The binder covers a mixed surface on bacterial ribosomal protein uL23: a hydrophobic patch where helices meet a strand, bordered by basic side chains and an acidic C-terminal tail. The binder is an antibody Fv.

Target sequence: MDARDILIRPLITERTTELMAEGKYVFVVAKAANKIEISKAVSDIFKVKVESVNTVNVLGKVKRMGRSIGKRSDYKKAIVKLAAGETIEFFEA

Starting design: VH: EVQLQQSGVELVRAGSSVKMSCKASGYTYTNYLVNWVKQRPGQGLEWIGYNFFRNGFTAYNEKFKGKTTLTVDKSSSTAYMQLRSLTSEDSAVYFCARYAIDPLLQDVTYWGQGTTLTVSS VL: DIQMTQIPSSLSASLGDRVSISCRASQDILENLNWYQQKPDGTIKLLIYFASNLRSGVPSRFSGSGSGTDYSLTISNLEQEDIATYFCQQQGIFYSTFGGGTKLEIK

Computed backbone of the complex, before any changes:
């Protein structure tokens, strides 16, 4: 799987911004991507050393549509911990 | 109304370079992507790449990496695209488009009017 | 690479008709899909973002739907001003892909 197809978008919230101080960066990633592929994609794209990757499958939110119920797509997020001293330029202020 | 103003028509010789501009007017917001898009006559849209206006981070379509350089000048709210080693295949309309990084905030997305590039032999 | 397959490539319909345009992604794009209208003069405007959100100022006869890999744009009650080419787009962090476009003509 191409590294650019693995990293879909950054997940930027107040909570994930706090994680950056711990060297952790959160992405929405392709559901089919495993930790090894995600680690390699981050390393290749950003030229950084990755210490670890944790993934979480997040259920899509249920949404009422008139008299019926719809659901957004499930997604996978990845919490990527970089080696000490590494940062990702994209996220810098 | 916010608009993106692109530089005018370019007629250039094969083998040369061109640098075109895309200026935001009315409002500036640094947390947006400036995308560049190619459209050859009678054809669809082809993504070239973007700059993240806040910090100058750049992403490129691999097809265009050796062909293009994307830059931003924050003081003038202007993005630039340089095309080098021009050939007739580069004759096209080139659009810039401003997108929010958050996909749910795209209500502020705007497209420039396009810059027509004609490469003569 | 995420590929976007847009069908049909051209479409001819009558005023007042309801039409739908399909866009399929080669993998789940999590509703990160936009729809654009390109008028005959070449100008491009955003219609729908994040699969189903109508941009401010776009007529309500335009609607978007879909999830996962399959998305559609529906235009109800076609008007003369709807003569245009329509494109879908997925927008990732590092890669964006457009569908091939659908040229809409009105009889």
């Amino acid at each position: 799987m191409d590294a650019r197809d693995i990293l879909i978008r950054p997940l930027i919230t107040e909570r994930t911004t706090e994680l950056m101080a711990e060297g952790k960066y959160v992405f929405v990633v392709a559901k089919a991507a495993n930790k090894i592929e995600i680690s390699k994609a981050v390393s290749d794209i950003f030229k950084v050393k990755v210490e670890s990757v944790n993934t979480v499958n997040v259920l899509g939110k249920v949404k009422r549509m008139g008299r019926s119920i719809g659901k957004r797509s499930d997604y996978k997020k990845a919490i990527v911990k970089l080696a000490a001293g590494e940062t990702i330029e994209f996220f810098e202020a | 109304e916010v608009q993106l103003q692109q530089s005018g028509v370019e007629l250039v010789r094969a083998g040369s370079s061109v640098k075109m501009s895309c200026k935001a007017s009315g409002y500036t917001y640094t947390n947006y992507l400036v995308n560049w898009v190619k459209q050859r006559p009678g054809q669809g849209l082809e993504w070239i790449g973007y700059n993240f206006f806040r910090n100058g981070f750049t992403a490129y379509n691999e097809k265009f990496k050796g062909k293009t350089t994307l830059t931003v000048d924050k003081s003038s709210s202007t993005a630039y695209m340089q095309l080098r080693s021009l050939t007739s295949e580069d004759s096209a309309v080139y659009f810039c488009a401003r997108y929010a990084i958050d996909p749910l905030l795209q209500d502020v997305t705007y497209w420039g009017q396009g810059t027509t590039l004609t490469v003569s032999s | 690479d995420i590929q976007m397959t847009q069908i049909p490539s051209s479409l001819s319909a009558s005023l007042g008709d309801r039409v739908s345009i399909s866009c399929r992604a080669s993998q789940d794009i999590l509703e990160n899909l936009n729809w654009y209208q390109q008028k005959p003069d070449g100008t491009i405007k955003l219609l729908i973002y994040f699969a189903s959100n109508l941009r401010s100022g776009v007529p309500s006869r335009f609607s978007g739907s879909g999830s996962g890999t399959d998305y559609s744009l529906t235009i109800s009650n076609l008007e003369q001003e709807d003569i245009a080419t329509y494109f879908c787009q997925q927008q990732g962090i590092f890669y964006s892909t457009f569908g091939g476009g659908t040229k809409l003509e009105i009889k």

All structures and outcomes here are computational estimates, and none has been measured. Numbering is sequential along each chain; binder residues carry VH or VL, and residues without a prefix belong to the target. Each candidate is made from, and compared with, the running best, initially the starting design.

## Candidate 1: VH R54G + VH I101L

VH R54G + VH I101L is predicted to be harmless, but offers no gain and is not kept. Glycine gives up the arginine's hydrogen bond to the E92 backbone. In CDR-H3, leucine stays against F90 while trading P10 for I12, suggesting some freedom in aliphatic shape there.

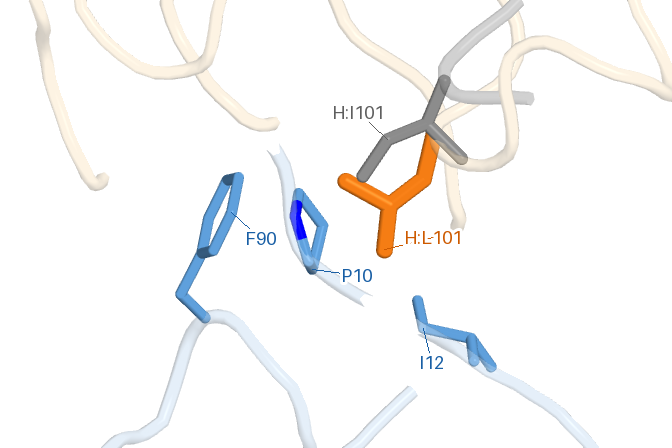
VH I101L is shown with P10, I12 and F90, the old side chain in gray, the new one in orange and target residues in blue. These views use one predicted model apiece and draw its polar contacts as dashes; the text counts only contacts that most of the models share.

## Candidate 2: VH N55F + VH I101Y

The predicted effect of VH N55F + VH I101Y is negative. The original asparagine hydrogen-bonds to the backbone of E89 and F90, and the isoleucine rests on P10 and F90. Two added rings may crowd this region, but the candidate cannot be placed reliably, so its contacts are unknown.

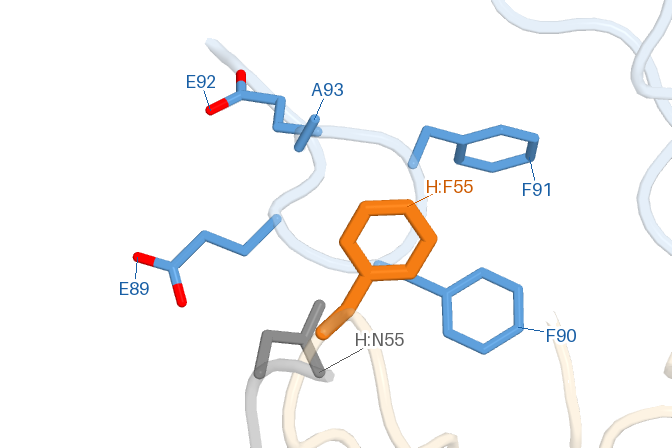
VH N55F is shown with the target segment from E89 to A93.

## Candidate 3: VH F57I + VL F50L

VH F57I + VL F50L is predicted to weaken binding. In the running best, VH F57 lies against F90 and VL F50 against R72. Branched side chains may be poor substitutes for these flat faces, although the modelled complex is too uncertain to show it.

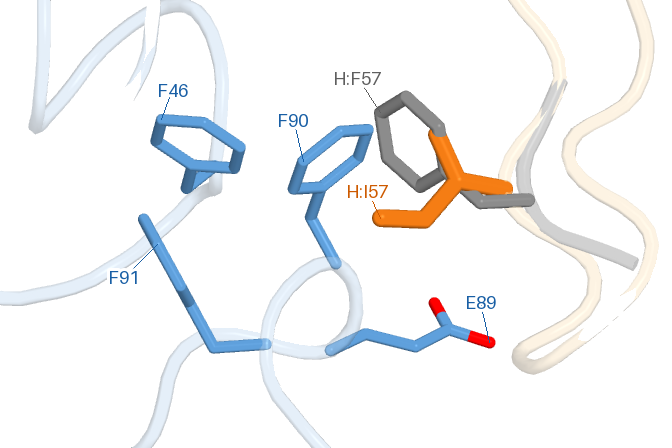
VH F57I, laid onto the earlier design's pose, appears with F46, E89, F90 and F91.

## Candidate 4: VH R54L + VL L30I

With VH R54L + VL L30I, the predicted effect is neutral, and the running best stands. VH L54 cannot make the arginine's hydrogen bond to E92, and VL I30 keeps Y75 but loses I8. Closer packing of VL E31 against R72 and S73 may compensate.

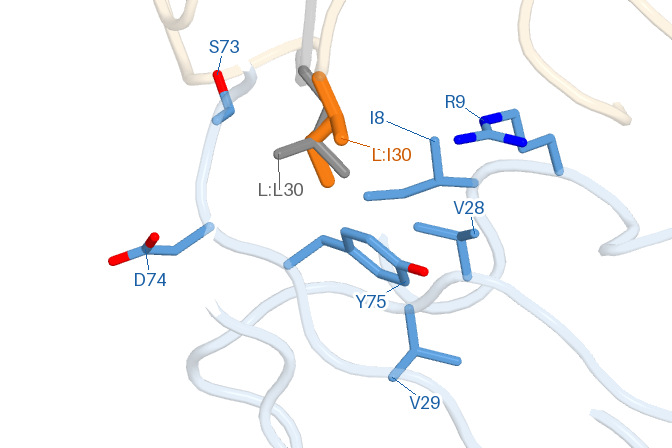
VL L30I is shown among target residues including I8, S73 and Y75.

## Candidate 5: VL S52D + VL I93L

VL S52D + VL I93L is predicted to strengthen binding and becomes the running best. Where serine in CDR-L2 only grazes R72, aspartate forms salt bridges with K63 and R72, matching their positive charge. In CDR-L3, leucine preserves the main-chain hydrogen bond with I8 and the packing against R9, P10 and F27, while exchanging L7 and I8 packing for F90. VH L33 and VH Y50 also meet F90. Either replacement could account for the gain.

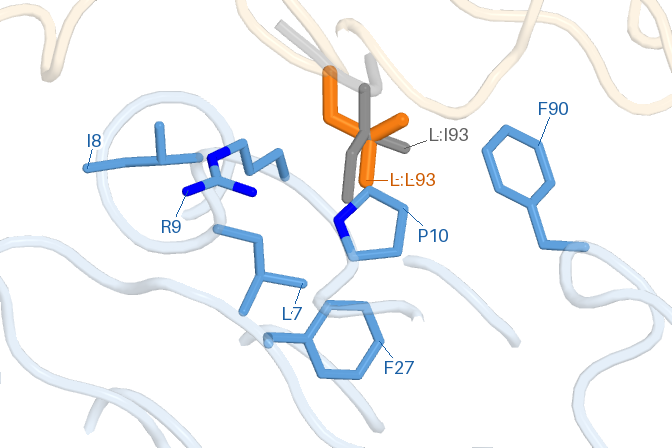
VL I93L appears with L7, I8, R9, P10, F27 and F90.

## Candidate 6: VL Y95F

VL Y95F leaves predicted binding about the same and is not adopted. Tyrosine merely brushes R4, and phenylalanine has no lasting target contact, so the hydroxyl appears to contribute little.

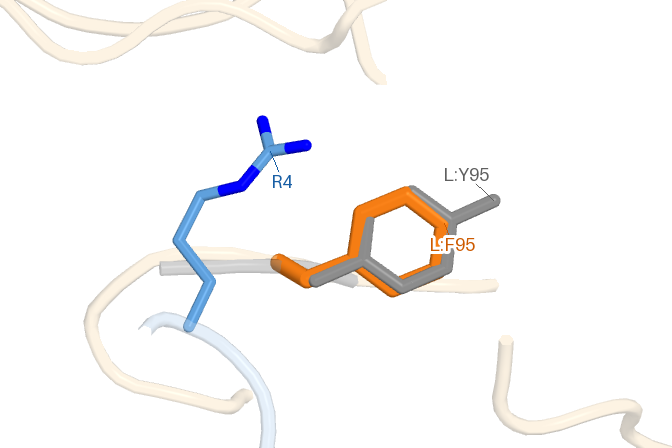
VL Y95F is shown with R4.

## Candidate 7: VH N31K

VH N31K is predicted to be helpful and is carried forward. Neither residue at this CDR-H1 position holds a steady target contact, and VH L33 loses its packing against F90, so the contacts do not explain the result. Longer-range attraction to the acidic tail is one possibility.

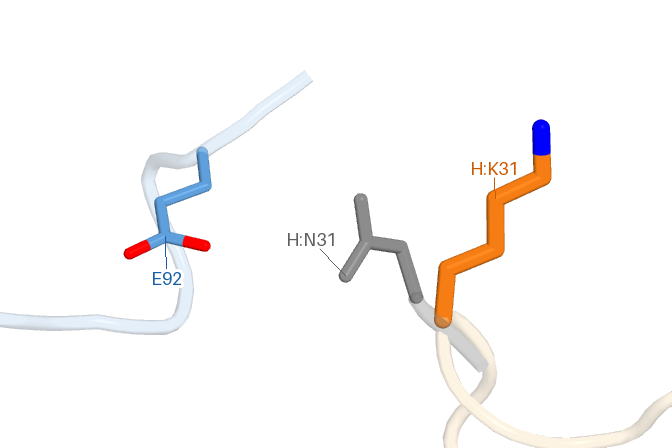
VH N31K is shown with E92.

## Candidate 8: VL F50Q + VL F94N

The candidate with VL F50Q + VL F94N is expected to be a much weaker binder. VL F50 covers R9 and R72, while VL F94 nestles among R4, L7, I45 and F46. Both amides make only glancing contact. Lost nonpolar burial is a likely cause, though its division between the two sites is unknown.

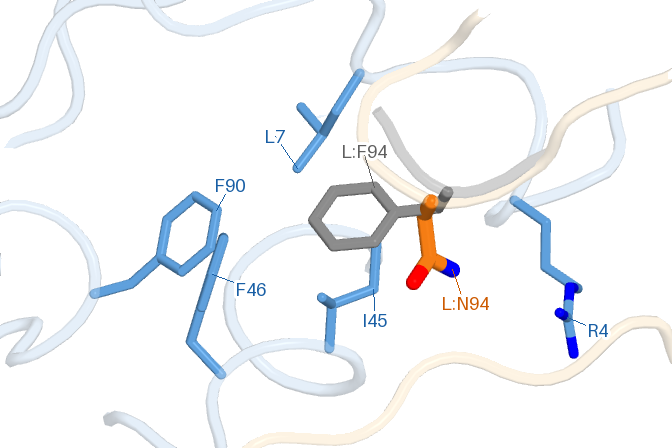
VL F94N appears with R4, L7, I45, F46 and F90.

## Candidate 9: VH R54T + VL F50V

VH R54T + VL F50V is inferior by the score. Threonine loses the packing and salt bridge that arginine now makes with E92, and valine leaves R9 and scarcely reaches R72. Since earlier candidates tolerate losing VH R54, the missing ring is the likelier cause.

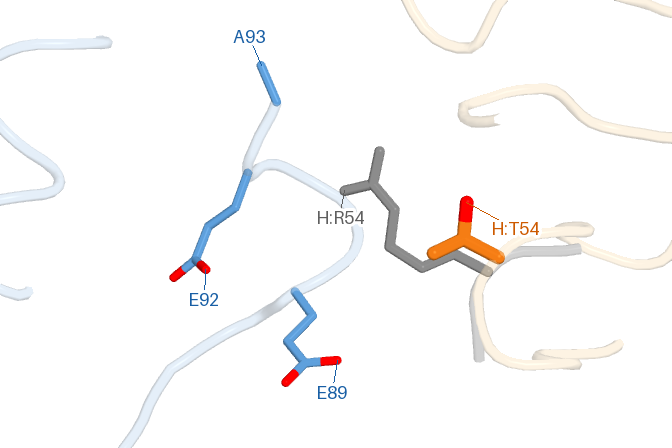
VH R54T is shown with E89, E92 and A93.

## Candidate 10: VH R54K + VL Y95T

The predicted effect of VH R54K + VL Y95T is positive, and both replacements are kept. Lysine retains the positive charge in CDR-H2 but exchanges the E92 salt bridge for hydrogen bonds to the backbone of E92 and A93. Threonine, like tyrosine, only skims R4 and D5, while the framework residue VH E62 gains a salt bridge with R4. The smaller side chain may make room for that pairing, but neither replacement is tested alone.

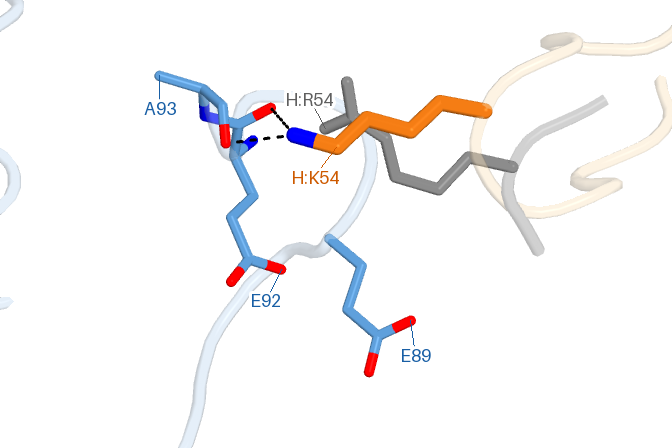
VH R54K is shown with E89, E92 and A93.

## Candidate 11: VH D102S + VL F94M

VH D102S + VL F94M is predicted to be harmless, without displacing the running best. The aspartate hardly reaches I12, so serine has little to lose. Methionine keeps R4 and I45 but releases L7 and F46, which VL L93 picks up at the expense of R9 and P10. A flexible hydrophobic side chain seems able to share the ring's work with its neighbor.

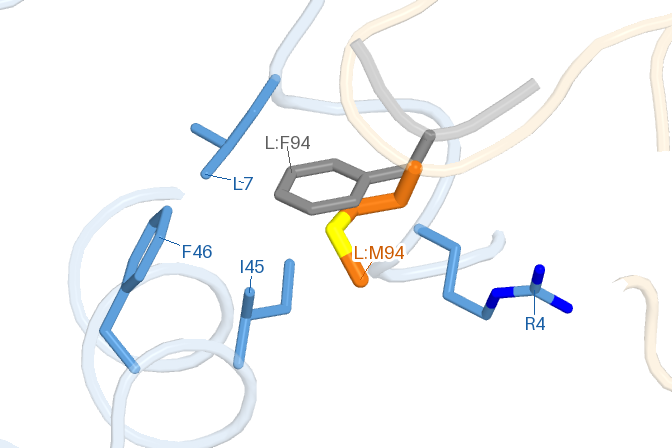
VL F94M appears with R4, L7, I45 and F46.

## Candidate 12: VL N32G + VL G92N

VL N32G + VL G92N is superior by the score and becomes the running best. CDR-L1 loses an asparagine only loosely touching I8 and R9, while CDR-L3 gains one that lies against I8, which the former glycine hardly reaches. Removing one side chain may clear space for the other. Farther away, VH K31 gains a hydrogen bond to the A93 backbone, and VL L93 loses contact with F27.

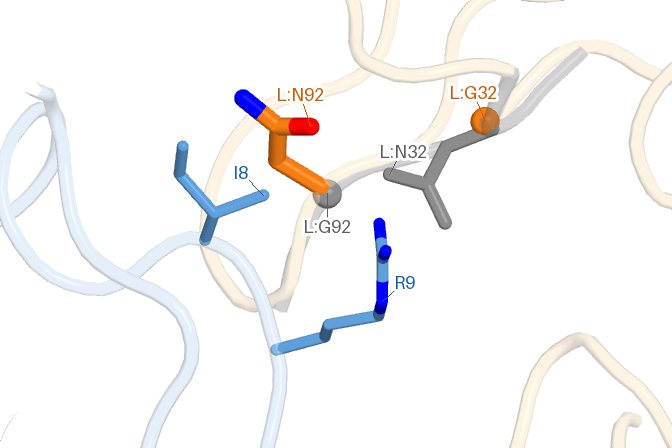
VL N32G + VL G92N is shown with I8 and R9.

## Candidate 13: VL F50T + VL L93V

VL F50T + VL L93V is predicted to weaken binding sharply. Threonine abandons the ring's contacts with R9 and R72. Valine keeps the main-chain bond to I8 and adds one to L7, but its packing shifts from P10 and F90 to L7 and R9. The added hydrogen bond apparently cannot repay the shorter reach of these side chains.

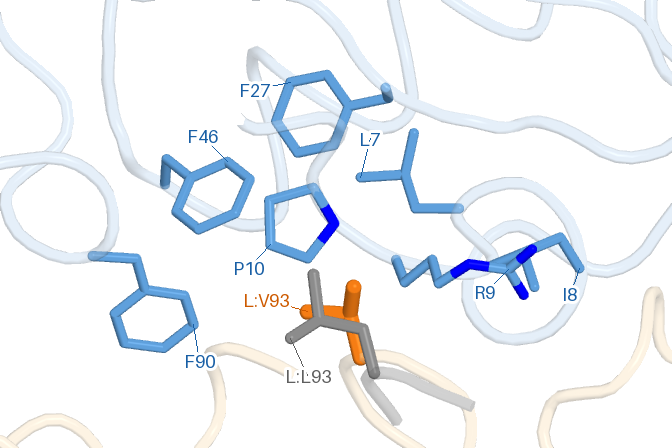
VL L93V appears among target residues including L7, I8, R9, P10 and F90.

## Candidate 14: VH D102S + VL F94Y

The predicted effect of VH D102S + VL F94Y is strongly negative. Serine again makes no steady contact, tyrosine keeps R4 and I45 but loses L7, and VH K31 lets go of A93. Because VH D102S is tolerated in candidate 11, suspicion falls on tyrosine. Its partners match those of the tolerated methionine, so they do not explain the difference; a hydroxyl on a rigid ring may fit poorly in these nonpolar surroundings.

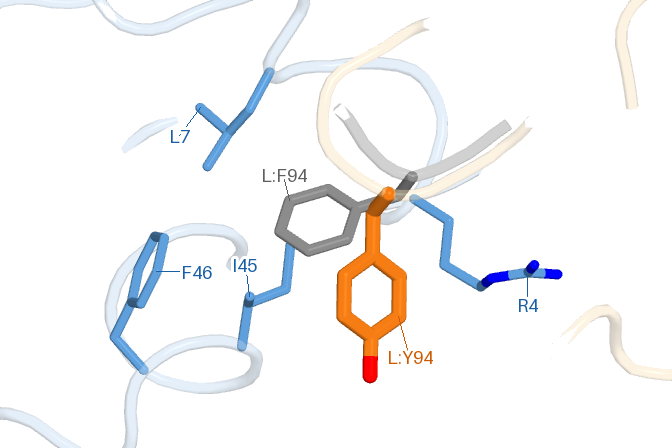
VL F94Y is shown with R4, L7, I45 and F46.

## Candidate 15: VH F52V + VH I101T

VH F52V + VH I101T is predicted to be harmful. Both new residues still touch F90, but valine loses E89 and threonine loses P10, while VH P103 slips off R9. Smaller or more polar side chains probably enclose F90 less completely.

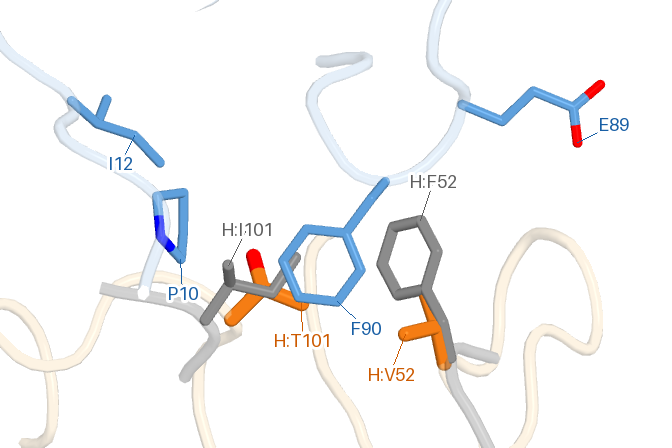
VH F52V + VH I101T appears with P10, I12, E89 and F90.

## Candidate 16: VL E31D + VL F94S

With VL E31D + VL F94S, the Fv is expected to be a far weaker binder. The shorter aspartate forms a salt bridge with R72 but forfeits glutamate's hydrogen bonds to S73. Serine retains only R4, leaving L7 and I45. Both may contribute, and the result agrees with the other polar replacements of VL F94.

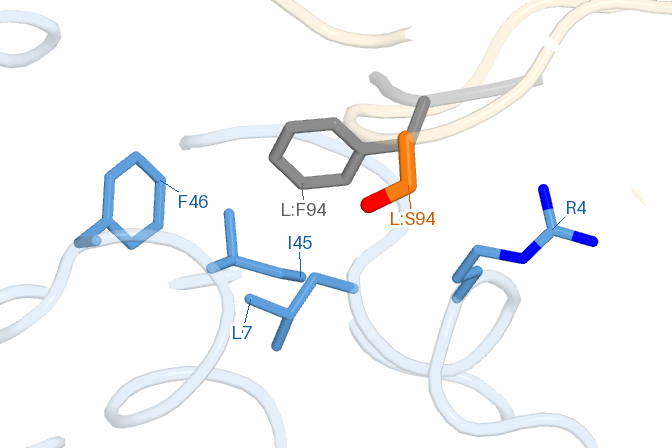
VL F94S is shown with R4, L7, I45 and F46.

## The design and its interface

The overall best is candidate 12, expected to be a much stronger binder than the starting design, with a confidently predicted interface. It carries VH N31K + VH R54K + VL N32G + VL S52D + VL G92N + VL I93L + VL Y95T.

Final design: VH: EVQLQQSGVELVRAGSSVKMSCKASGYTYTKYLVNWVKQRPGQGLEWIGYNFFKNGFTAYNEKFKGKTTLTVDKSSSTAYMQLRSLTSEDSAVYFCARYAIDPLLQDVTYWGQGTTLTVSS VL: DIQMTQIPSSLSASLGDRVSISCRASQDILEGLNWYQQKPDGTIKLLIYFADNLRSGVPSRFSGSGSGTDYSLTISNLEQEDIATYFCQQQNLFTSTFGGGTKLEIK

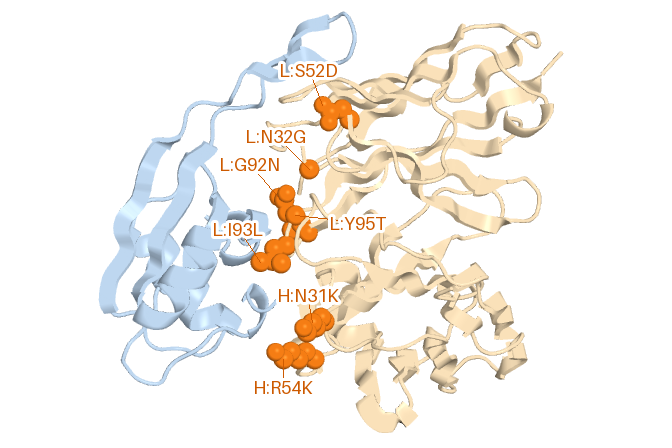
The whole final complex is shown with the target in pale blue, the binder in pale orange and side chains that differ from the start as orange spheres.

The predictions favor a well-filled hydrophobic center. VL F94 covers R4, L7 and I45, with methionine a tolerated alternative. VL L93 reaches P10 and F90 while its backbone pairs with I8. The rings of VH Y50, VH F52 and VH F57 surround F90, joined by isoleucine at VH 101, where leucine is also tolerated. An aromatic face at VL 50 suits R9 and R72, and VL N92 together with VL G32 suits I8.

At the rim, they favor complementary charge and hydrogen bonds: VL D52 toward K63 and R72, VH E62 toward R4, VL E31 toward S73, and lysines at VH 31 and VH 54 near the acidic tail. VH 54 and VL 95 appear relatively permissive.

The predictions disfavor polar side chains at VL 94, including tyrosine, and loss of the ring at VL 50. They also count against smaller residues at VL 93, VH 52, VH 57 and VH 101, and added rings at VH 55 and VH 101. All these cautions come from paired replacements, and they are firmest at VL 50 and VL 94, where the pattern recurs with different partners.